The surface covered by the binder lay across a helical stretch near the C-terminus of the target, the tail that follows it and the neighbouring β-strands. The target was 2-amino-4-hydroxy-6-hydroxymethyldihydropteridine pyrophosphokinase from Bacteroidales, and the binder was a 119-residue nanobody (VHH). All structures and binding effects were computed rather than measured, and may be in error.

Target sequence: MNRAIVCLGSNVPGGKLLVKKSCVEIRGLVSSAKFSSCYETVPVSSIPQPNYHNCVGVLETELEFEDLFRIFKEMEKAAGRTPGGKKVGIVPLDIDIAMWNDEIKKPRDMMQDYMQIGLMELNDPSCRLVK

Starting nanobody sequence: EVQLVESGGGLVQAGGSLRLSCAASGFNFILNLMYWYRQAPGKQRVVVASIGLNGFRRYSNSVKGRFTISRDNAKNTVYLQMNSLKPEDTAVYYCARERILRLDEPTHWGQGTQVTVSS

Backbone model:
Amino acid sequence: MNRAIVCLGSNVPGGKLLVKKSCVEIRGLVSSAKFSSCYETVPVSSIPQPNYHNCVGVLETELEFEDLFRIFKEMEKAAGRTPGGKKVGIVPLDIDIAMWNDEIKKPRDMMQDYMQIGLMELNDPSCRLVK
Amino acid sequence: EVQLVESGGGLVQAGGSLRLSCAASGFNFILNLMYWYRQAPGKQRVVVASIGLNGFRRYSNSVKGRFTISRDNAKNTVYLQMNSLKPEDTAVYYCARERILRLDEPTHWGQGTQVTVSS
């Protein structure tokens, strides 16, 4: 059983819905999934662009990294993501595998606020009985 | 193996300030979310502040604006600056850590440090 931390993002009109629909689709692909709420963030890039809606998920799956990565790339393309659009700050859907089985795949992303907000929400200890 | 050692507690008058420290060892500090909890007499242990890997901070409503959590990754240390202290802040304060990918694992706790705020 493999574990992954993923981050979804979109900065287009209707992007919040795209992110939410993508979370539902991912839940159908994996053994278990837990997602944060969908929250708005300021873009990190120097390219002028709209704010993002982000969601962070913790997944358990029997899929291998390369298979899950390929599926996520197909989902991004189906949502309209293009290299040309990214260069001008248009991101219909971005799905990144930030961690895989305790390996940091995206160390730069892991350190950003859009990642930390979702991670801290998922790890919120106020939802746990302490003793 | 995992050790969290709190210090800096004590007796203080209402309106005063204290700075708590938590020295951490036995784990990869930079890969852990760090927390301050408190437990008042007869109450359950509750989170008051948390800090992410990049320094992003969250606070309970009861302490927001008065307490500041910080971390020094070079020293494996977490701090809690407590200002404008009230008698209601009287509690044992605990440092804690959680691994990012192990949400179902037990929280590791320090032994706690007593904070007493007199009126």
């Amino acid at each position: 059983m493999n574990r992954a931390i993923v981050c979804l993002g979109s900065n287009v009109p209707g992007g919040k819905l795209l992110v939410k629909k993508s979370c539902v689709e991912i839940r159908g692909l994996v053994s278990s999934a837990k997602f944060s709420s969908c929250y708005e963030t300021v873009p990190v890039s120097s390219i002028p662009q709209p704010n993002y809606h982000n969601c962070v998920g913790v997944l358990e799956t029997e899929l291998e990294f390369e298979d899950l990565f390929r599926i996520f790339k197909e989902m991004e393309k189906a949502a309209g993501r293009t290299p040309g659009g990214k260069k001008v700050g248009i991101v219909p859907l971005d799905i990144d595998i930030a961690m895989w089985n305790d390996e940091i795949k995206k160390p730069r992303d892991m350190m950003q606020d859009y990642m930390q907000i979702g991670l801290m929400e998922l790890n919120d200890p106020s939802c746990r009985l302490v003793k | 193996e995992v050790q969290l050692v709190e210090s800096g507690g004590g007796l203080v008058q209402a309106g005063g300030s204290l700075r708590l420290s938590c020295a951490a060892s036995g784990f990869n500090f930079i890969l852990n979310l760090m927390y301050w909890y408190r437990q008042a007499p007869g109450k359950q242990r509750v989170v008051v502040a948390s800090i992410g890997l990049n320094g992003f901070r969250r606070y309970s409503n009861s302490v927001k604006g008065r307490f500041t959590i910080s971390r020094d990754n070079a020293k494996n240390t977490v701090y809690l600056q407590m200002n404008s202290l009230k008698p209601e802040d009287t509690a044992v304060y605990y440092c804690a850590r959680e691994r990012i990918l192990r949400l179902d694992e037990p929280t590791h706790w320090g032994q706690g440090t007593q904070v007493t705020v007199s009126s």

Residues were numbered sequentially along each chain, without an antibody numbering scheme. Each variant carried one replacement and was compared with the working design, the best design up to that point. The starting nanobody could not be placed reliably on the target.

The G52L variant's predicted grip on the target was looser than that of the starting design. The replacement put a branched, nonpolar side chain at a CDR2 position that previously had none. Neither design had a dependable binding geometry, so contacts could not explain the loss, and Gly52 was kept.

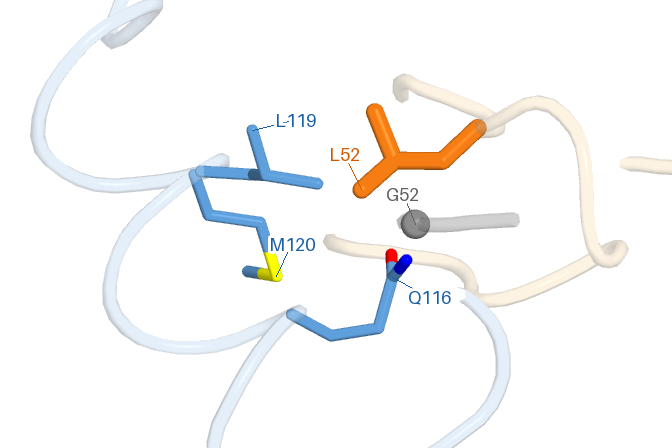
G52L is shown with target Gln116, Leu119 and Met120, with the old side chain in gray, the new one in orange and target residues in blue. In every panel, a dashed line is a polar contact in that particular model; the discussion ignores those that don't recur across predictions.

Engineered into the working design, R102Y greatly tightened predicted binding. With arginine at this CDR3 position the complex had been poorly defined, whereas the variant settled into a clear arrangement with Tyr102 against target Arg3. A plausible reading was that tyrosine removed repulsion between two positive charges and offered the target arginine a flat ring to lie against. R102Y was carried forward.

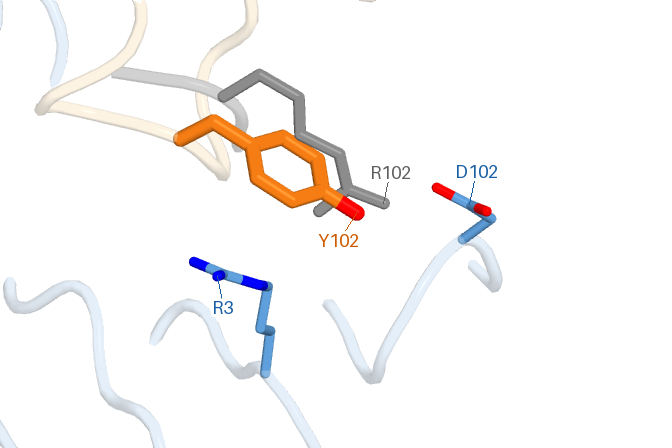
R102Y is shown with target Arg3 and Asp102.

Computed affinity after L33Q stood far below that of the working design. Leu33, in CDR1, had rested against target Met120 and Asn123, and with glutamine the nanobody no longer had a reliable placement. A polar amide was probably a poor substitute for a branched hydrocarbon fitted against methionine. Leu33 was retained.

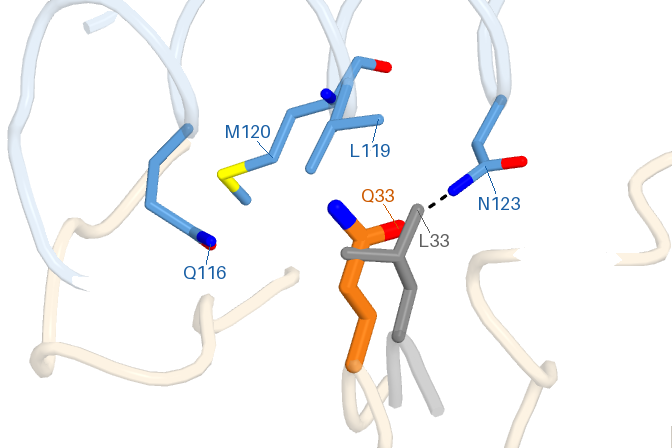
L33Q is shown with target Gln116, Leu119, Met120 and Asn123.

In this binder, R58F was predicted to reduce binding sharply. Arg58, in CDR2, had lain along target Met120, and the phenylalanine variant lost its defined binding mode. Although aromatic rings often pair well with methionine, this site may have needed a slender, flexible side chain, a positive charge or both. The replacement was dropped.

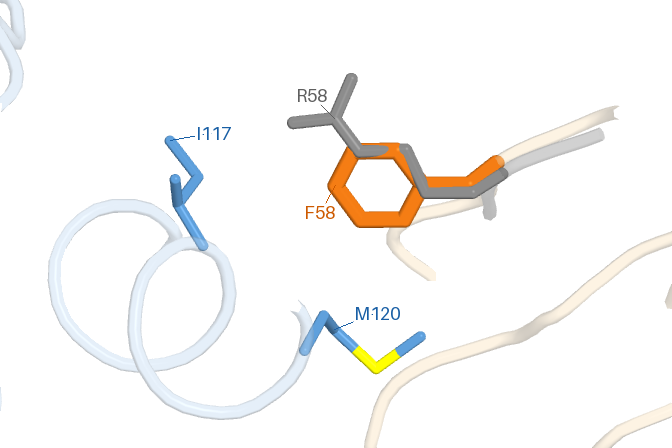
R58F is shown with target Ile117 and Met120.

The L53T variant's modelled grip was much looser than before. Leu53, in CDR2, had contacted target Met111 and Gln116, and its backbone had hydrogen-bonded to the latter. Threonine is shorter, more polar and branched next to the backbone, so it may have failed to reproduce that fit, although the resulting complex was too uncertain to show this. Leu53 stayed.

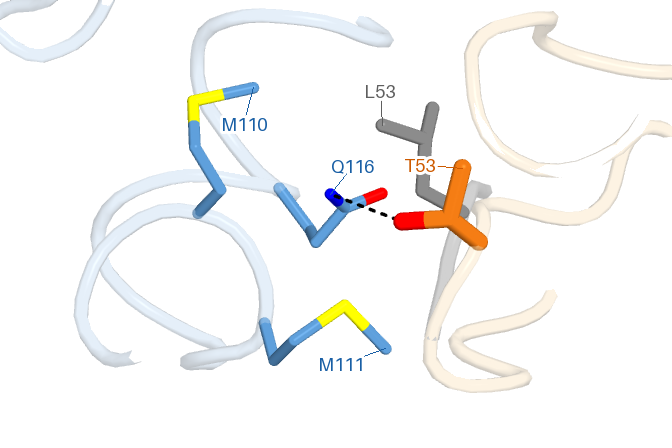
L53T is shown with target Met110, Met111 and Gln116.

Introduced into the working design, L33R greatly loosened predicted binding. The contacts of Leu33 with target Met120 and Asn123 gave way to an ill-defined complex. As with glutamine, a longer side chain with a polar end appeared unsuited to the space that leucine filled, and partly burying a charge could have added to the cost. The variant was set aside.

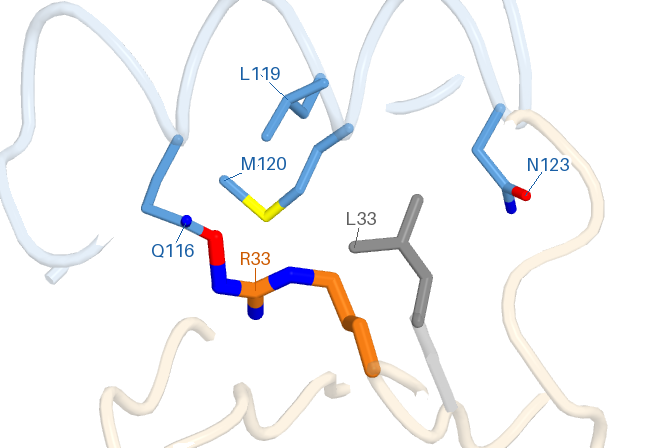
L33R is shown with target Gln116, Leu119, Met120 and Asn123.

Expected affinity after L53W fell far below that of the working design. Whereas Leu53 had fitted against target Met111 and Gln116, no trustworthy arrangement emerged with tryptophan. Nonpolar character alone therefore seemed insufficient, and the large indole may have crowded the site. Leucine was again retained.

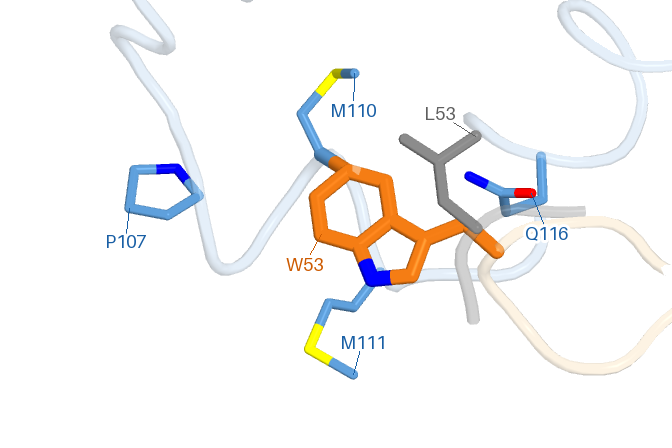
L53W is shown with target Pro107, Met110, Met111 and Gln116.

In this nanobody, E98K boosted predicted binding. Glu98, in CDR3, had formed a salt bridge with target Arg128, while Lys98 instead touched and hydrogen-bonded to target Asn123. Elsewhere, binder Val47 exchanged target Pro125 for Leu129, binder Arg58 reached target Val130, and binder Tyr59 formed a backbone-to-backbone hydrogen bond with that same valine. Binder Tyr35 lost contact with target Pro125, as did binder Leu101 with target Asn101. Giving up the salt bridge may have freed the target's tail to lie along CDR2, so the gain could not be assigned to the lysine's own contacts alone. E98K was carried forward.

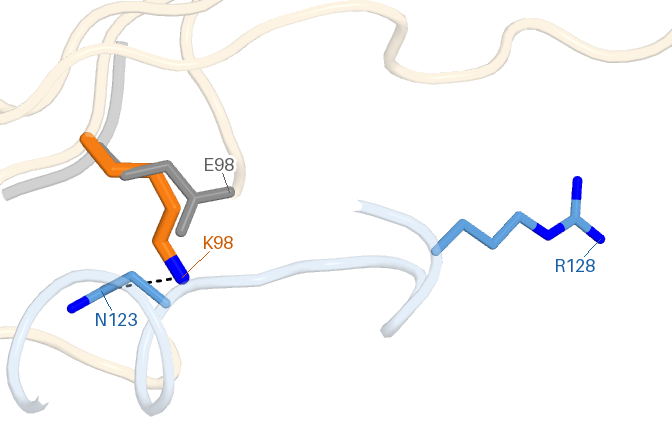
E98K is shown with target Asn123 and Arg128.

The Y102F variant was predicted to hold the target more loosely than the working design did. Phe102 still lay against target Arg3, as Tyr102 had, while binder Phe56 gained a contact with target Lys131 and binder Leu101 lost one with target Asp102. Because only the hydroxyl was removed, that group apparently contributed, but the contacts did not show how. Tyr102 was kept.

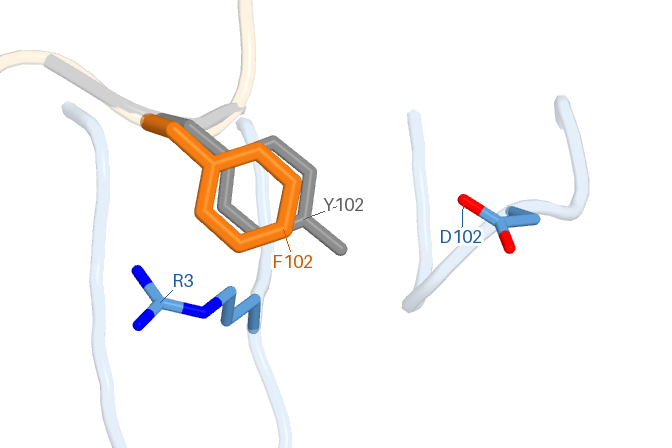
Y102F is shown with target Arg3 and Asp102.

Built into the working design, G52R severely weakened computed binding. Gly52 had only grazed target Gln116 and Met120, and with arginine the nanobody could not be positioned with confidence. Together with the leucine result, this suggested that there was little room for a large side chain where CDR2 approached the target helix. Glycine was retained.

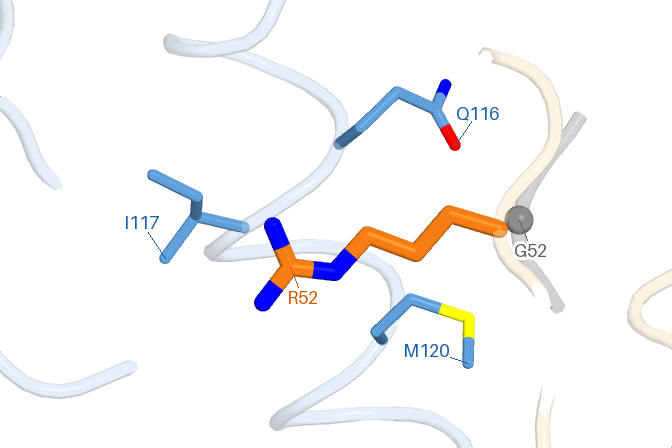
G52R is shown with target Gln116, Ile117 and Met120.

Predicted affinity after L103P stood above that of the working design. Pro103, in CDR3, met the same target residues as leucine had, namely Lys34, Val58 and Leu122, and the adjacent binder Asp104 gained a salt bridge with target Lys34. In exchange, binder Lys98 lost its hydrogen bond to target Asn123, and binder Leu101 lost contact with target Ala4 and Asp102. Proline restricts the backbone, and it may have held the loop in a shape suited to the new charge pair while preserving nonpolar contact. L103P was carried forward.

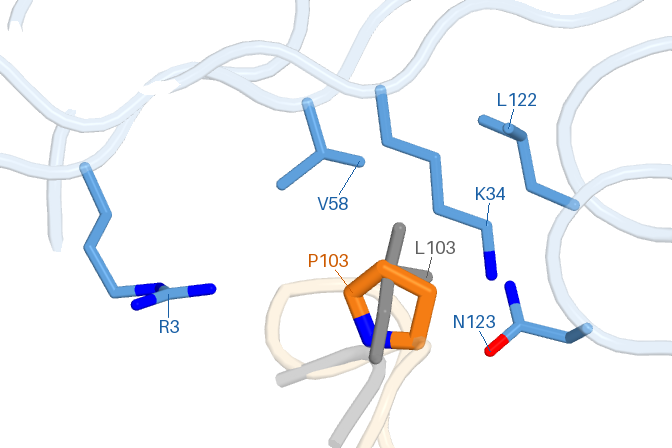
L103P is shown with target Arg3, Lys34, Val58, Leu122 and Asn123.

In this binder, R58S reduced modelled binding. Arg58 by then spanned target Met120, Leu129 and Val130, of which serine kept only Leu129. Serine was probably too short to bridge the target's helix and tail, and the working design was unchanged.

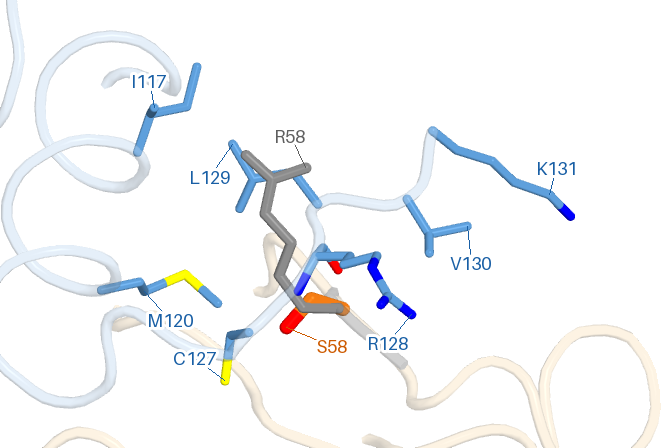
R58S is shown with target residues including Met120, Leu129 and Val130.

The L33P variant's computed grip was far looser than before. Pro33 remained against target Met120 but lost the contact that leucine had made with target Asn123. Binder Tyr35 gained packing against that asparagine and binder Leu101 against target Ala4, while binder Phe56 parted from target Gln116. Proline has less reach than leucine and no backbone NH, so it may have both underfilled the site and disturbed the local fold. Leu33 was kept.

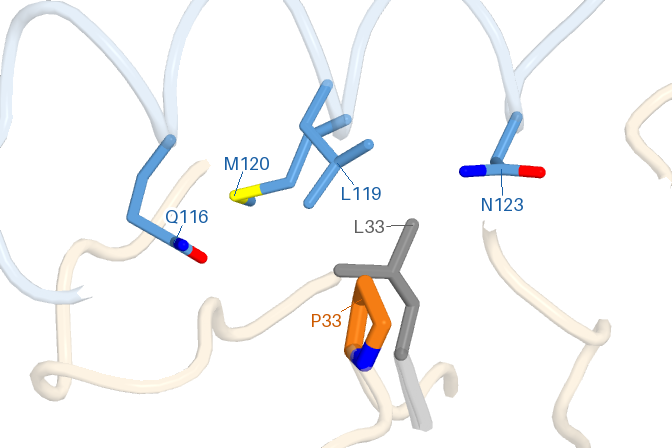
L33P is shown with target Gln116, Leu119, Met120 and Asn123.

Engineered into the working design, R58K roughly preserved predicted binding. Lys58 covered target Met120, Leu129 and Val130, just as arginine had. Set beside the phenylalanine and serine results, this pointed to a preference for a long, flexible, positively charged side chain, although length and charge were not tested separately. With no clear gain, Arg58 remained.

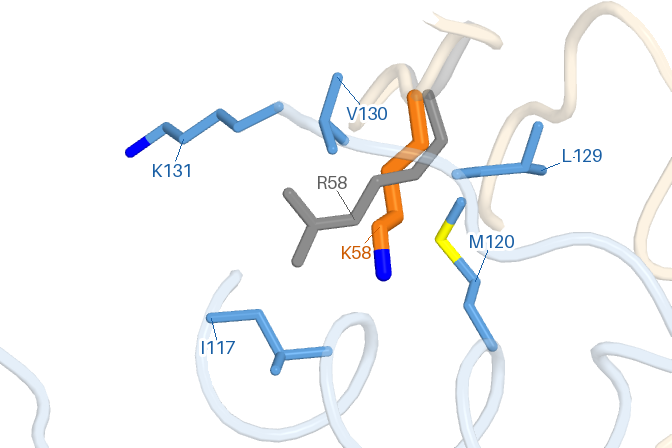
R58K is shown with target residues including Met120, Leu129 and Val130.

Expected affinity after Y59M stood about level with that of the working design. Met59, in CDR2, kept the main-chain hydrogen bond that tyrosine had made with target Val130, and binder Asn61 gained a contact with the same valine. A bond between backbones does not require a particular side chain, which probably explained the tolerance. The replacement was not adopted.

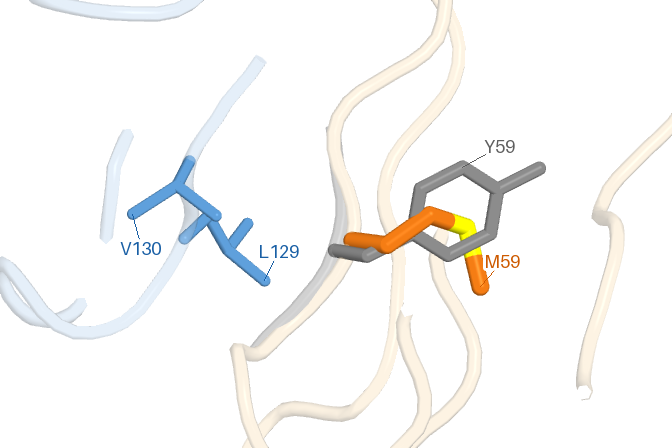
Y59M is shown with target Leu129 and Val130.

In this nanobody, Y59N did not appreciably alter predicted binding. The backbone hydrogen bond to target Val130 again persisted, and binder Asn61 again reached that residue. Aromatic, flexible nonpolar and small polar side chains had thus fared alike, supporting the inference that the main chain mattered most here. Tyr59 was left in place.

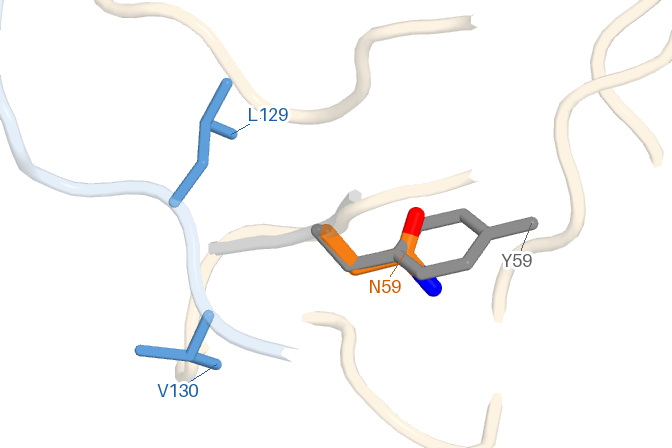
Y59N is shown with target Leu129 and Val130.

The L53S variant's predicted grip was looser than that of the working design. Ser53 kept the backbone hydrogen bond to target Gln116 and also bonded to it through its side chain, but gave up leucine's packing against target Met111 and Gln116. Binder Leu31 gained contact with target Met99, while binder Phe56 and Leu101 no longer rested against target Gln116 and Arg3, respectively. The added hydrogen bond apparently did not repay the lost packing, and Leu53 was retained.

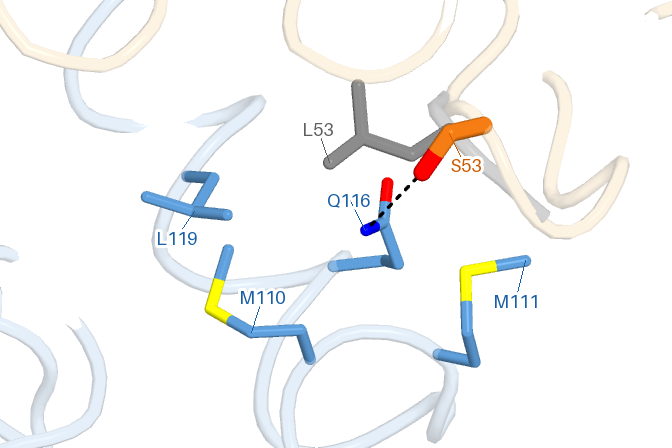
L53S is shown with target Met110, Met111, Gln116 and Leu119.

The best design of the series combined R102Y, E98K and L103P. It was predicted to bind far better than the starting nanobody, and its interface was modelled with confidence.

Final nanobody sequence: EVQLVESGGGLVQAGGSLRLSCAASGFNFILNLMYWYRQAPGKQRVVVASIGLNGFRRYSNSVKGRFTISRDNAKNTVYLQMNSLKPEDTAVYYCARKRILYPDEPTHWGQGTQVTVSS

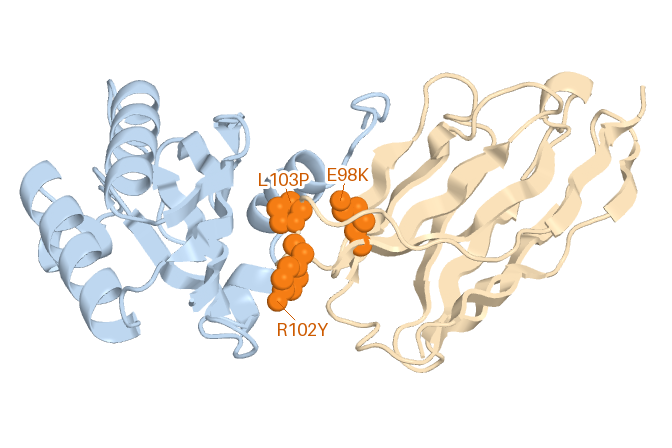
The final complex is shown with the target in pale blue, the binder in pale orange and the side chains that differ from the start as orange spheres.

Overall, the predictions favored a binder with closely fitted nonpolar side chains against the target's helical stretch. Binder Leu33 lay on target Met120 and Asn123, and binder Leu53 on target Met111 and Gln116, and leucine outranked every alternative tried at either position. Binder Asn54, Phe56 and Tyr35 added hydrogen bonds or packing in the same region but were not varied. Toward the target's tail, the predictions favored a long, basic side chain at binder position 58, either arginine or lysine, and lysine over glutamate at 98. Position 59 bonded through its backbone and accepted each side chain tried.

Over the target's strands, the favored CDR3 placed tyrosine at 102 against target Arg3 and proline at 103 against target Lys34, Val58 and Leu122. Binder Asp104 paired with that lysine, and binder Ile100 and Leu101 covered target Ile5 and Met99. In the binder, the predictions disfavored large side chains in place of Gly52, polar residues or proline at 33, small polar or very bulky residues at 53, phenylalanine or serine at 58, and arginine or loss of the tyrosine hydroxyl at 102.